User: What surface does this minibinder cover on its target, a molybdenum cofactor synthesis domain-containing protein from Hyphomicrobiales?

Target: MTERPTTAAVILIGDEVLSGHTKDQNLGVIADMLTEVGVHLREVRIVPDECSEIVDAVNALRTRYTYVLTTGGIGPTHDDVTADSIASAFGVGIDVDPRARAMLLERLEPGKLNAARLRMARIPFGADLIVSPMAKAPGFRMKNVFVMAGVPAIMMAMLEEVRPLLGKRRATGA

Starting binder: MPRLTIIDRDELVSELRRLPRDERLTFRIGDREFEAEYERTDKGTLILRASGDDVTLRAEDRDAR

Co-folded model of the target and the binder:
Amino acid sequence: MTERPTTAAVILIGDEVLSGHTKDQNLGVIADMLTEVGVHLREVRIVPDECSEIVDAVNALRTRYTYVLTTGGIGPTHDDVTADSIASAFGVGIDVDPRARAMLLERLEPGKLNAARLRMARIPFGADLIVSPMAKAPGFRMKNVFVMAGVPAIMMAMLEEVRPLLGKRRATGA
Amino acid sequence: MPRLTIIDRDELVSELRRLPRDERLTFRIGDREFEAEYERTDKGTLILRASGDDVTLRAEDRDAR
Repeated sequence: MTERPTTAAVILIGDEVLSGHTKDQNLGVIADMLTEVGVHLREVRIVPDECSEIVDAVNALRTRYTYVLTTGGIGPTHDDVTADSIASAFGVGIDVDPRARAMLLERLEPGKLNAARLRMARIPFGADLIVSPMAKAPGFRMKNVFVMAGVPAIMMAMLEEVRPLLGKRRATGA
Repeated sequence: MPRLTIIDRDELVSELRRLPRDERLTFRIGDREFEAEYERTDKGTLILRASGDDVTLRAEDRDAR
């Protein structure tokens, strides 16, 4: 039986990337990793920090490609709307995840956990965490969508955690 | 005829915004090139898509000294 190609799309999320004021260092690194594991990059989108735009991109891409990788929008500010957008795209709830909260408590200096930083622990229901030693807060995976930070050093560390999860398909009926 | 543009990553978004919404291009991020069809949505999302079913968006190194 001929194996069908494994495909991916990448979504770069952020008004700062979209405006041209912040240089994107992530796309090339992700493209290299996808090539190394035999995944065919088919589409790239650069998307503003707006829930409707992120939802539209995620839903369009997650049904067309084997994997979708996103970067950006999981920081502590109100402009960081990626986690909420992923929950909306999948039609699931979102709340502070106890595992993510514990990670923040462990890695932040005492007294530094506040409401803004707790936003980074809000994870869509049903998601797996992407935990990196380089990050205070996790990325996450929702089905075939892998959500990572936008800061290059942190994104690259999260991408190393994602790498072993790519390159093979599992039969869902097994 | 498709219009090809090499875009430095520092100017990626500003260069893409200046193109017609339905262009083929070669764009560059750092020392890597990508070949794609380009679309811009009404809300400003930029879409770069492989032009054929057998085409892969892939990074290629330019010879850098």

Reply: It mainly covers an exposed strand edge. The binder's fourth strand pairs with the backbone of target Arg42, Val44 and Ile46, while its first helix reaches target Leu18 and Lys23. All structures and changes in binding here are computed, not measured. Each mutant is compared with the parent sequence, the best design up to that point.

User: What does L57R do in the binder's second helix?

Reply: Predicted binding is about unchanged, so the parent sequence stays. Leu57 rests against target Leu41, Arg42 and Glu43, whereas arginine finds no lasting partner and the binder shifts. The contacts don't explain why this costs so little.

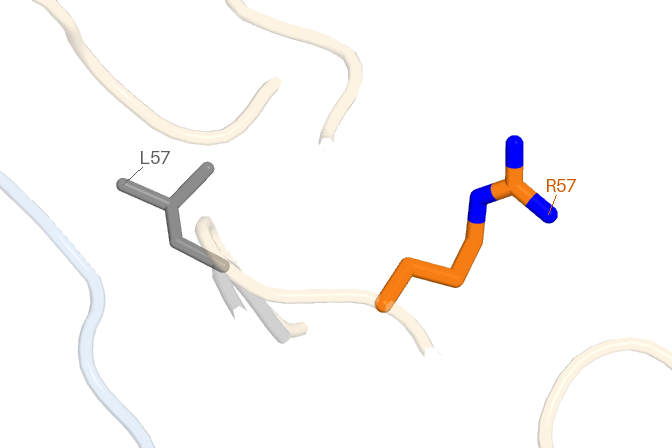
L57R, with the old side chain gray and the new orange; target residues, blue in close-ups, are too distant to appear here. Each close-up shows one of several predicted models, with close polar atoms joined by dashes; the text follows the consensus of the predictions, so the two can differ.

User: And R17Y, in the first helix?

Reply: The predicted effect is neutral, and the swap is dropped. Arginine's hydrogen bond to the target's Leu18 backbone gives way to a glancing contact. In the shifted pose, binder Val13 meets target Val17, perhaps compensating.

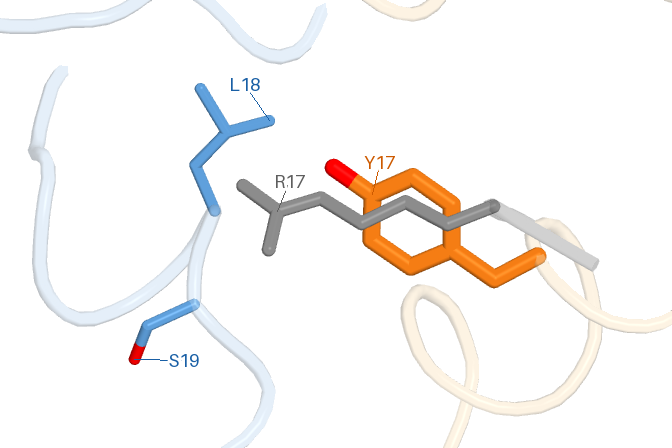
R17Y beside target Leu18 and Ser19.

User: What about T41N, in the third strand?

Reply: The modelled interface holds level. Asparagine hydrogen-bonds to target Glu53, which threonine only grazes, but that doesn't earn it a place in the parent sequence.

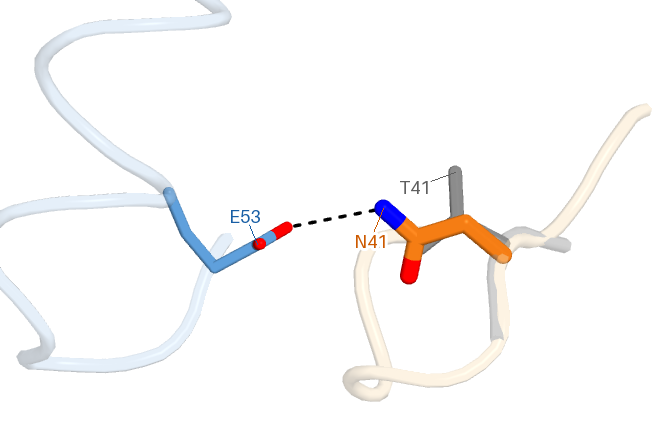
T41N beside target Glu53.

User: Suppose I29V, T45E, D54S and L57I come together?

Reply: That is a large predicted loss, with no reliable placement of the binder. Its Thr45 normally hydrogen-bonds to target Glu53, so glutamate there may cause repulsion, though no swap can be blamed individually.

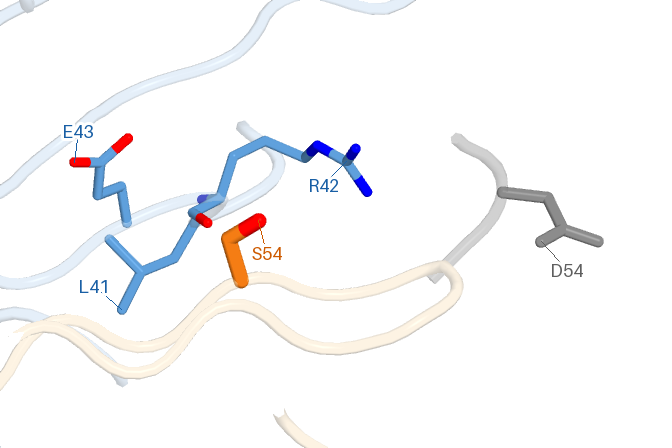
D54S overlaid on the earlier pose, near target Leu41, Arg42 and Glu43.

User: How does R9S fare in the first helix?

Reply: It gives a predicted gain, and this mutant becomes the parent sequence. Arginine only brushes target Asp24 and Gln25, while serine hydrogen-bonds to the Asp24 backbone. The smaller residue may let the binder settle: the pose shifts, and binder Arg32 gains hydrogen bonds to target Ala31 and Thr35.

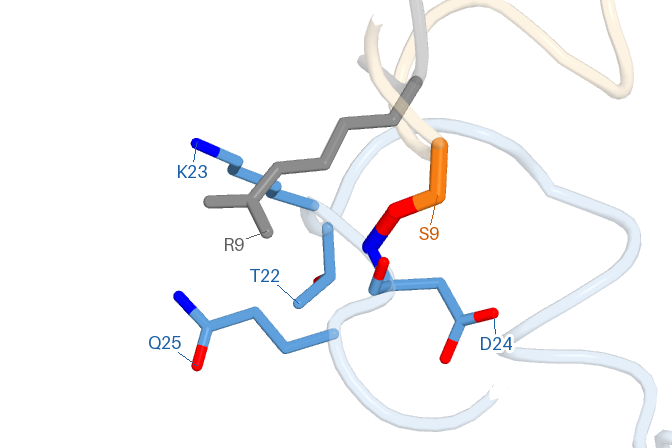
R9S beside target Thr22, Lys23, Asp24 and Gln25.

User: And G52W, in the fourth strand?

Reply: The modelled interface deteriorates sharply. Glycine's backbone hydrogen-bonds to target Arg42, and with tryptophan no convincing complex emerges. The strand may need glycine's flexibility or small size here.

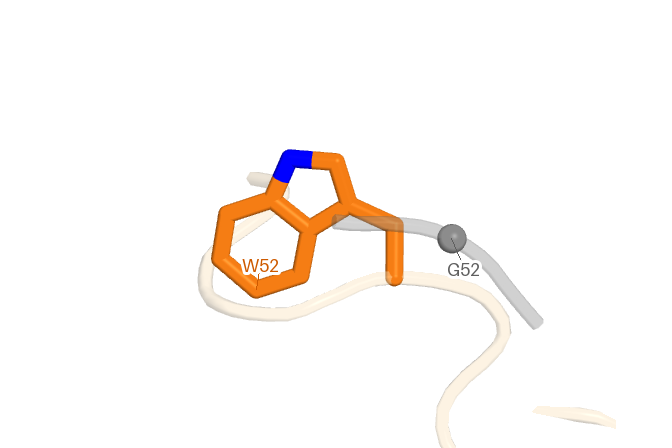
G52W, with no target residue near enough to show.

User: What does L46Y do on that strand?

Reply: It is predicted to stabilize the complex and is carried forward. Tyrosine keeps leucine's contacts with target Leu18 and Ile46, including the backbone bond to the latter. Its ring may cover this hydrophobic patch better, and binder Phe27 now also meets target Leu27 and Val44.

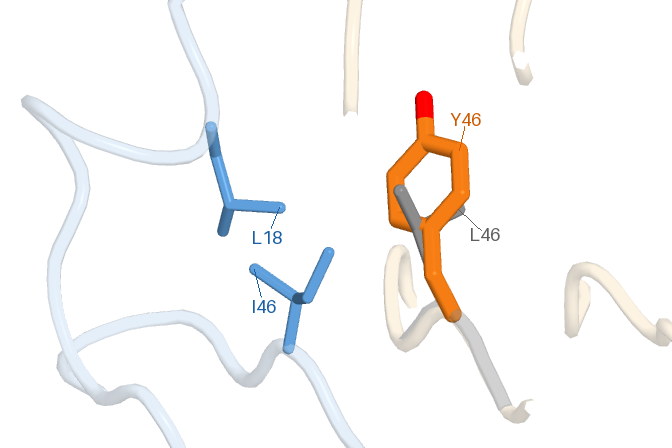
L46Y beside target Leu18 and Ile46.

User: What of I29L, K43Q, D53P and D54S together?

Reply: There is no clear predicted change, so none is kept. Binder Leu29 adds target Gly28 to its contacts, and binder Gln43 still lies against target Glu53. The swaps at 53 and 54 shed only faint contacts, while binder Phe27 disengages, so gains and losses may cancel.

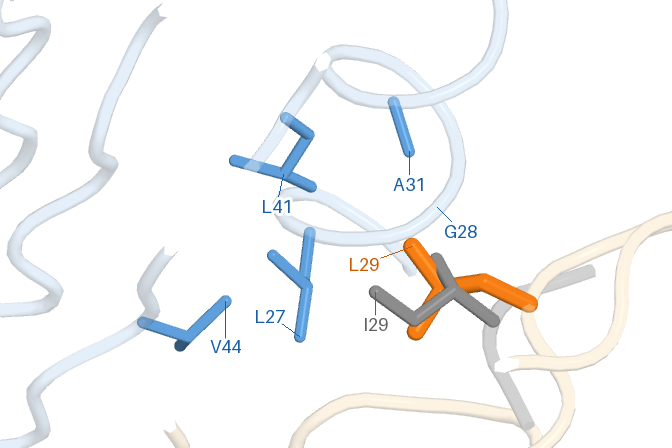
I29L among target Leu27, Gly28, Ala31, Leu41 and Val44.

User: And R17K, G44P, Y46D and D54L?

Reply: By the model, this mutant is far less likely to bind, and its position is uncertain. Aspartate would put a charge against target Leu18 and Ile46, and proline could distort the pairing strand, but their effects aren't separated.

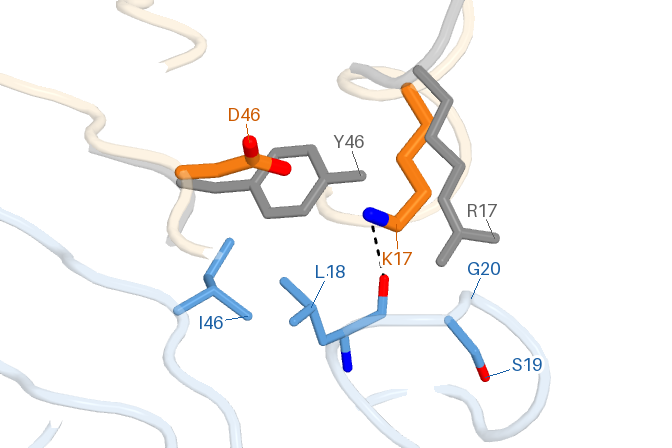
Y46D and R17K near target Leu18, Ser19, Gly20 and Ile46.

User: What happens with G30R, in a loop?

Reply: Predicted binding stays about level, and the parent sequence stands. Glycine has no regular partner, whereas arginine forms a salt bridge with target Asp32. Exposed charge pairs often yield little because water competes for them.

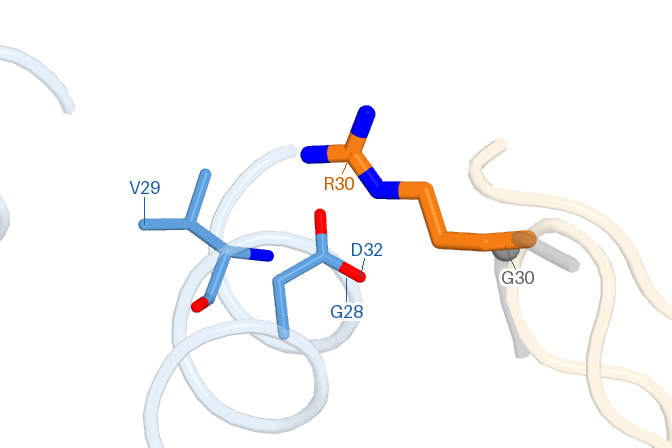
G30R beside target Gly28, Val29 and Asp32.

User: And A64Y, near the binder's tail?

Reply: The predicted effect is negative. Neither residue holds the target, yet binder Phe27 loses target Leu27 and Val44, and binder Arg32 loosens from target Asp32. The cause seems indirect.

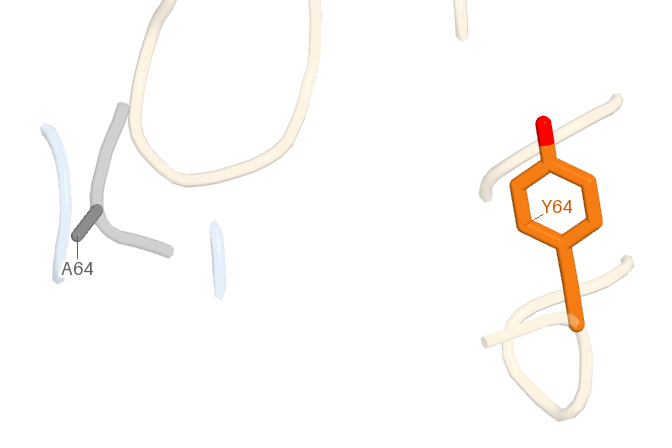
A64Y with the old binder overlaid on the new pose and no target residue in range.

User: How about S14R, L16Y, Y46F and L48E?

Reply: Together they are predicted to destabilize the complex greatly, leaving no trustworthy pose. Binder Leu48 pairs with the backbone of target Val44, and a charge beside that nonpolar residue is one plausible cause.

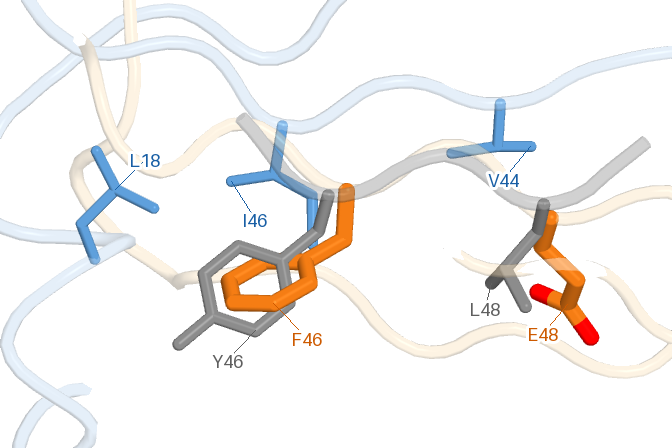
Y46F and L48E overlaid on the earlier pose, near target Leu18, Val44 and Ile46.

User: What does the loop swap D53M do?

Reply: It brings a large predicted loss. Aspartate only skims target Arg42, methionine has no stable contact, and binder Phe27 and Arg32 lose some packing. A lost charge can't be the whole explanation, since the mutant containing D53P holds level.

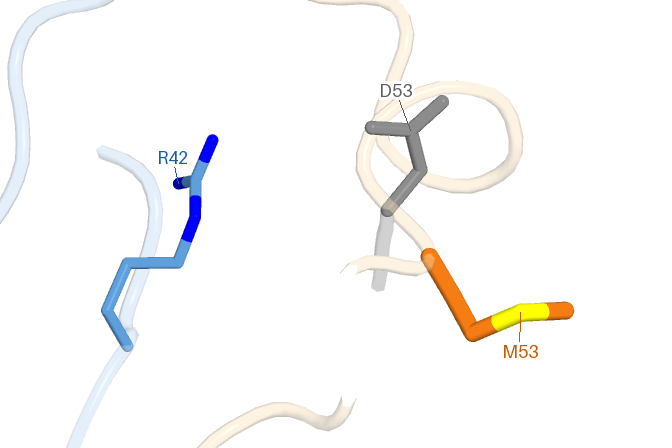
D53M near target Arg42.

User: And G44S, in the fourth strand?

Reply: The modelled interface deteriorates. Both residues lightly touch target Leu18, Ile46 and Pro48, so contacts don't explain it. The backbone may prefer a shape that glycine adopts more easily.

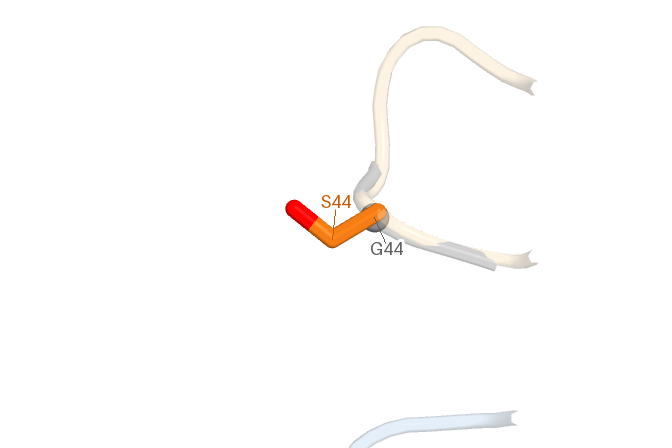
G44S, with no target residue drawn.

User: What about R32F, in the third strand?

Reply: This mutant is less likely to bind, by the model. Arginine lies against target Ala31, forms a salt bridge with target Asp32 and hydrogen-bonds to target Thr35. Phenylalanine merely leans on Thr35, suggesting that the polar interactions matter.

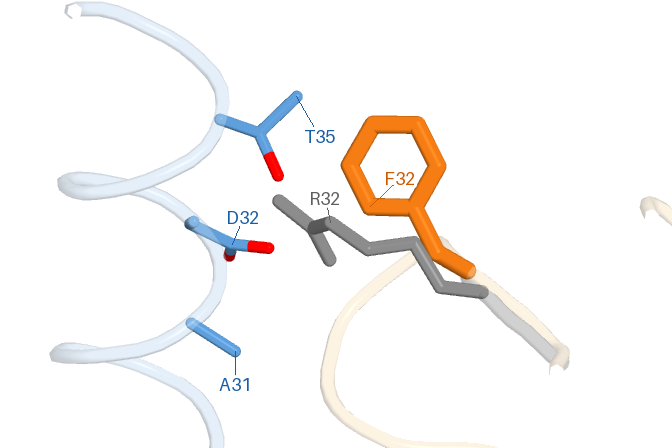
R32F beside target Ala31, Asp32 and Thr35.

User: What comes of D10E, S14R, G30R and A50V?

Reply: The modelled interface improves greatly, and all four swaps enter the parent sequence. Binder Asp10 scarcely reaches target Lys23 and Asp24. The longer glutamate forms a salt bridge with Lys23, lies along target Gly20 and His21, and makes a backbone bond with target Thr22. Binder Asp8 and Ser9 also gain contacts on this loop.

Binder Arg30 engages target Gln25 and Asp32, while binder Arg14 remains peripheral and Val50 preserves alanine's contacts with target Arg42. Since G30R alone is neutral, D10E is a tempting explanation, but no mutant isolates it.

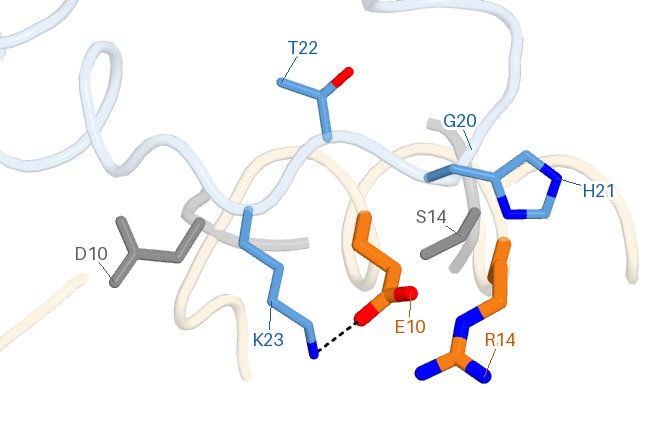
D10E and S14R near target Gly20, His21, Thr22 and Lys23, with the old binder overlaid on the new pose.

User: And K43G, in the loop before the fourth strand?

Reply: The predicted effect is negligible, and the swap isn't kept. Lysine rests against target Glu53, while glycine only grazes it and target Pro48, so this side chain seems dispensable.

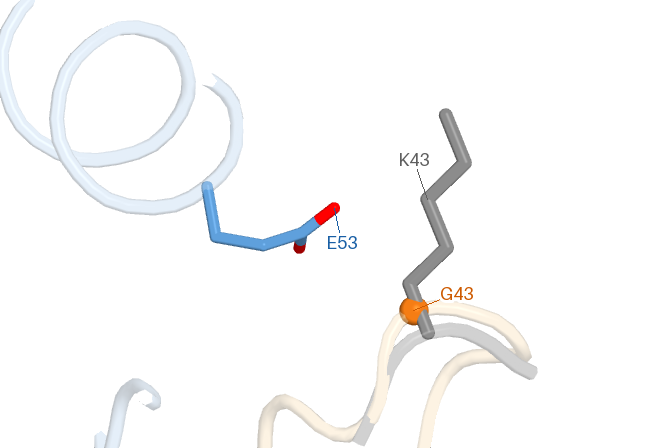
K43G near target Glu53.

User: Which design comes out best, and what does this target want?

Reply: The best carries R9S, D10E, S14R, G30R, L46Y and A50V, a large predicted gain over the start, with a confidently modelled interface.

Final binder: MPRLTIIDSEELVRELRRLPRDERLTFRIRDREFEAEYERTDKGTYILRVSGDDVTLRAEDRDAR

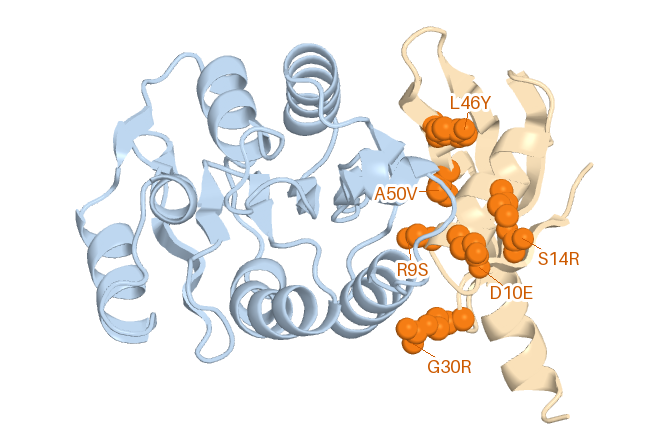
The final complex, with the target pale blue, the binder pale orange and the changed side chains as orange spheres.

The predictions favor a binder strand whose positions 46, 48 and 50 pair with the backbone of target Ile46, Val44 and Arg42. Tyrosine is preferred to leucine at binder position 46, and the best design keeps 48 and 50 nonpolar. Along the target loop from Gly20 to Asp24, they favor a small hydrogen-bonding residue at binder position 9 and, as part of a combination, glutamate at 10. Binder Arg32 suits the polar helix face around target Thr35, with binder Arg30 pairing with target Asp32 in that same combination.

They argue against enlarging binder Gly44 or Gly52, and against Phe32, Met53 or Tyr64 in the binder. Acidic residues at binder positions 45, 46 and 48 are also suspect, although each appears only alongside other swaps. An extra hydrogen bond or salt bridge at the rim does not by itself ensure a predicted gain.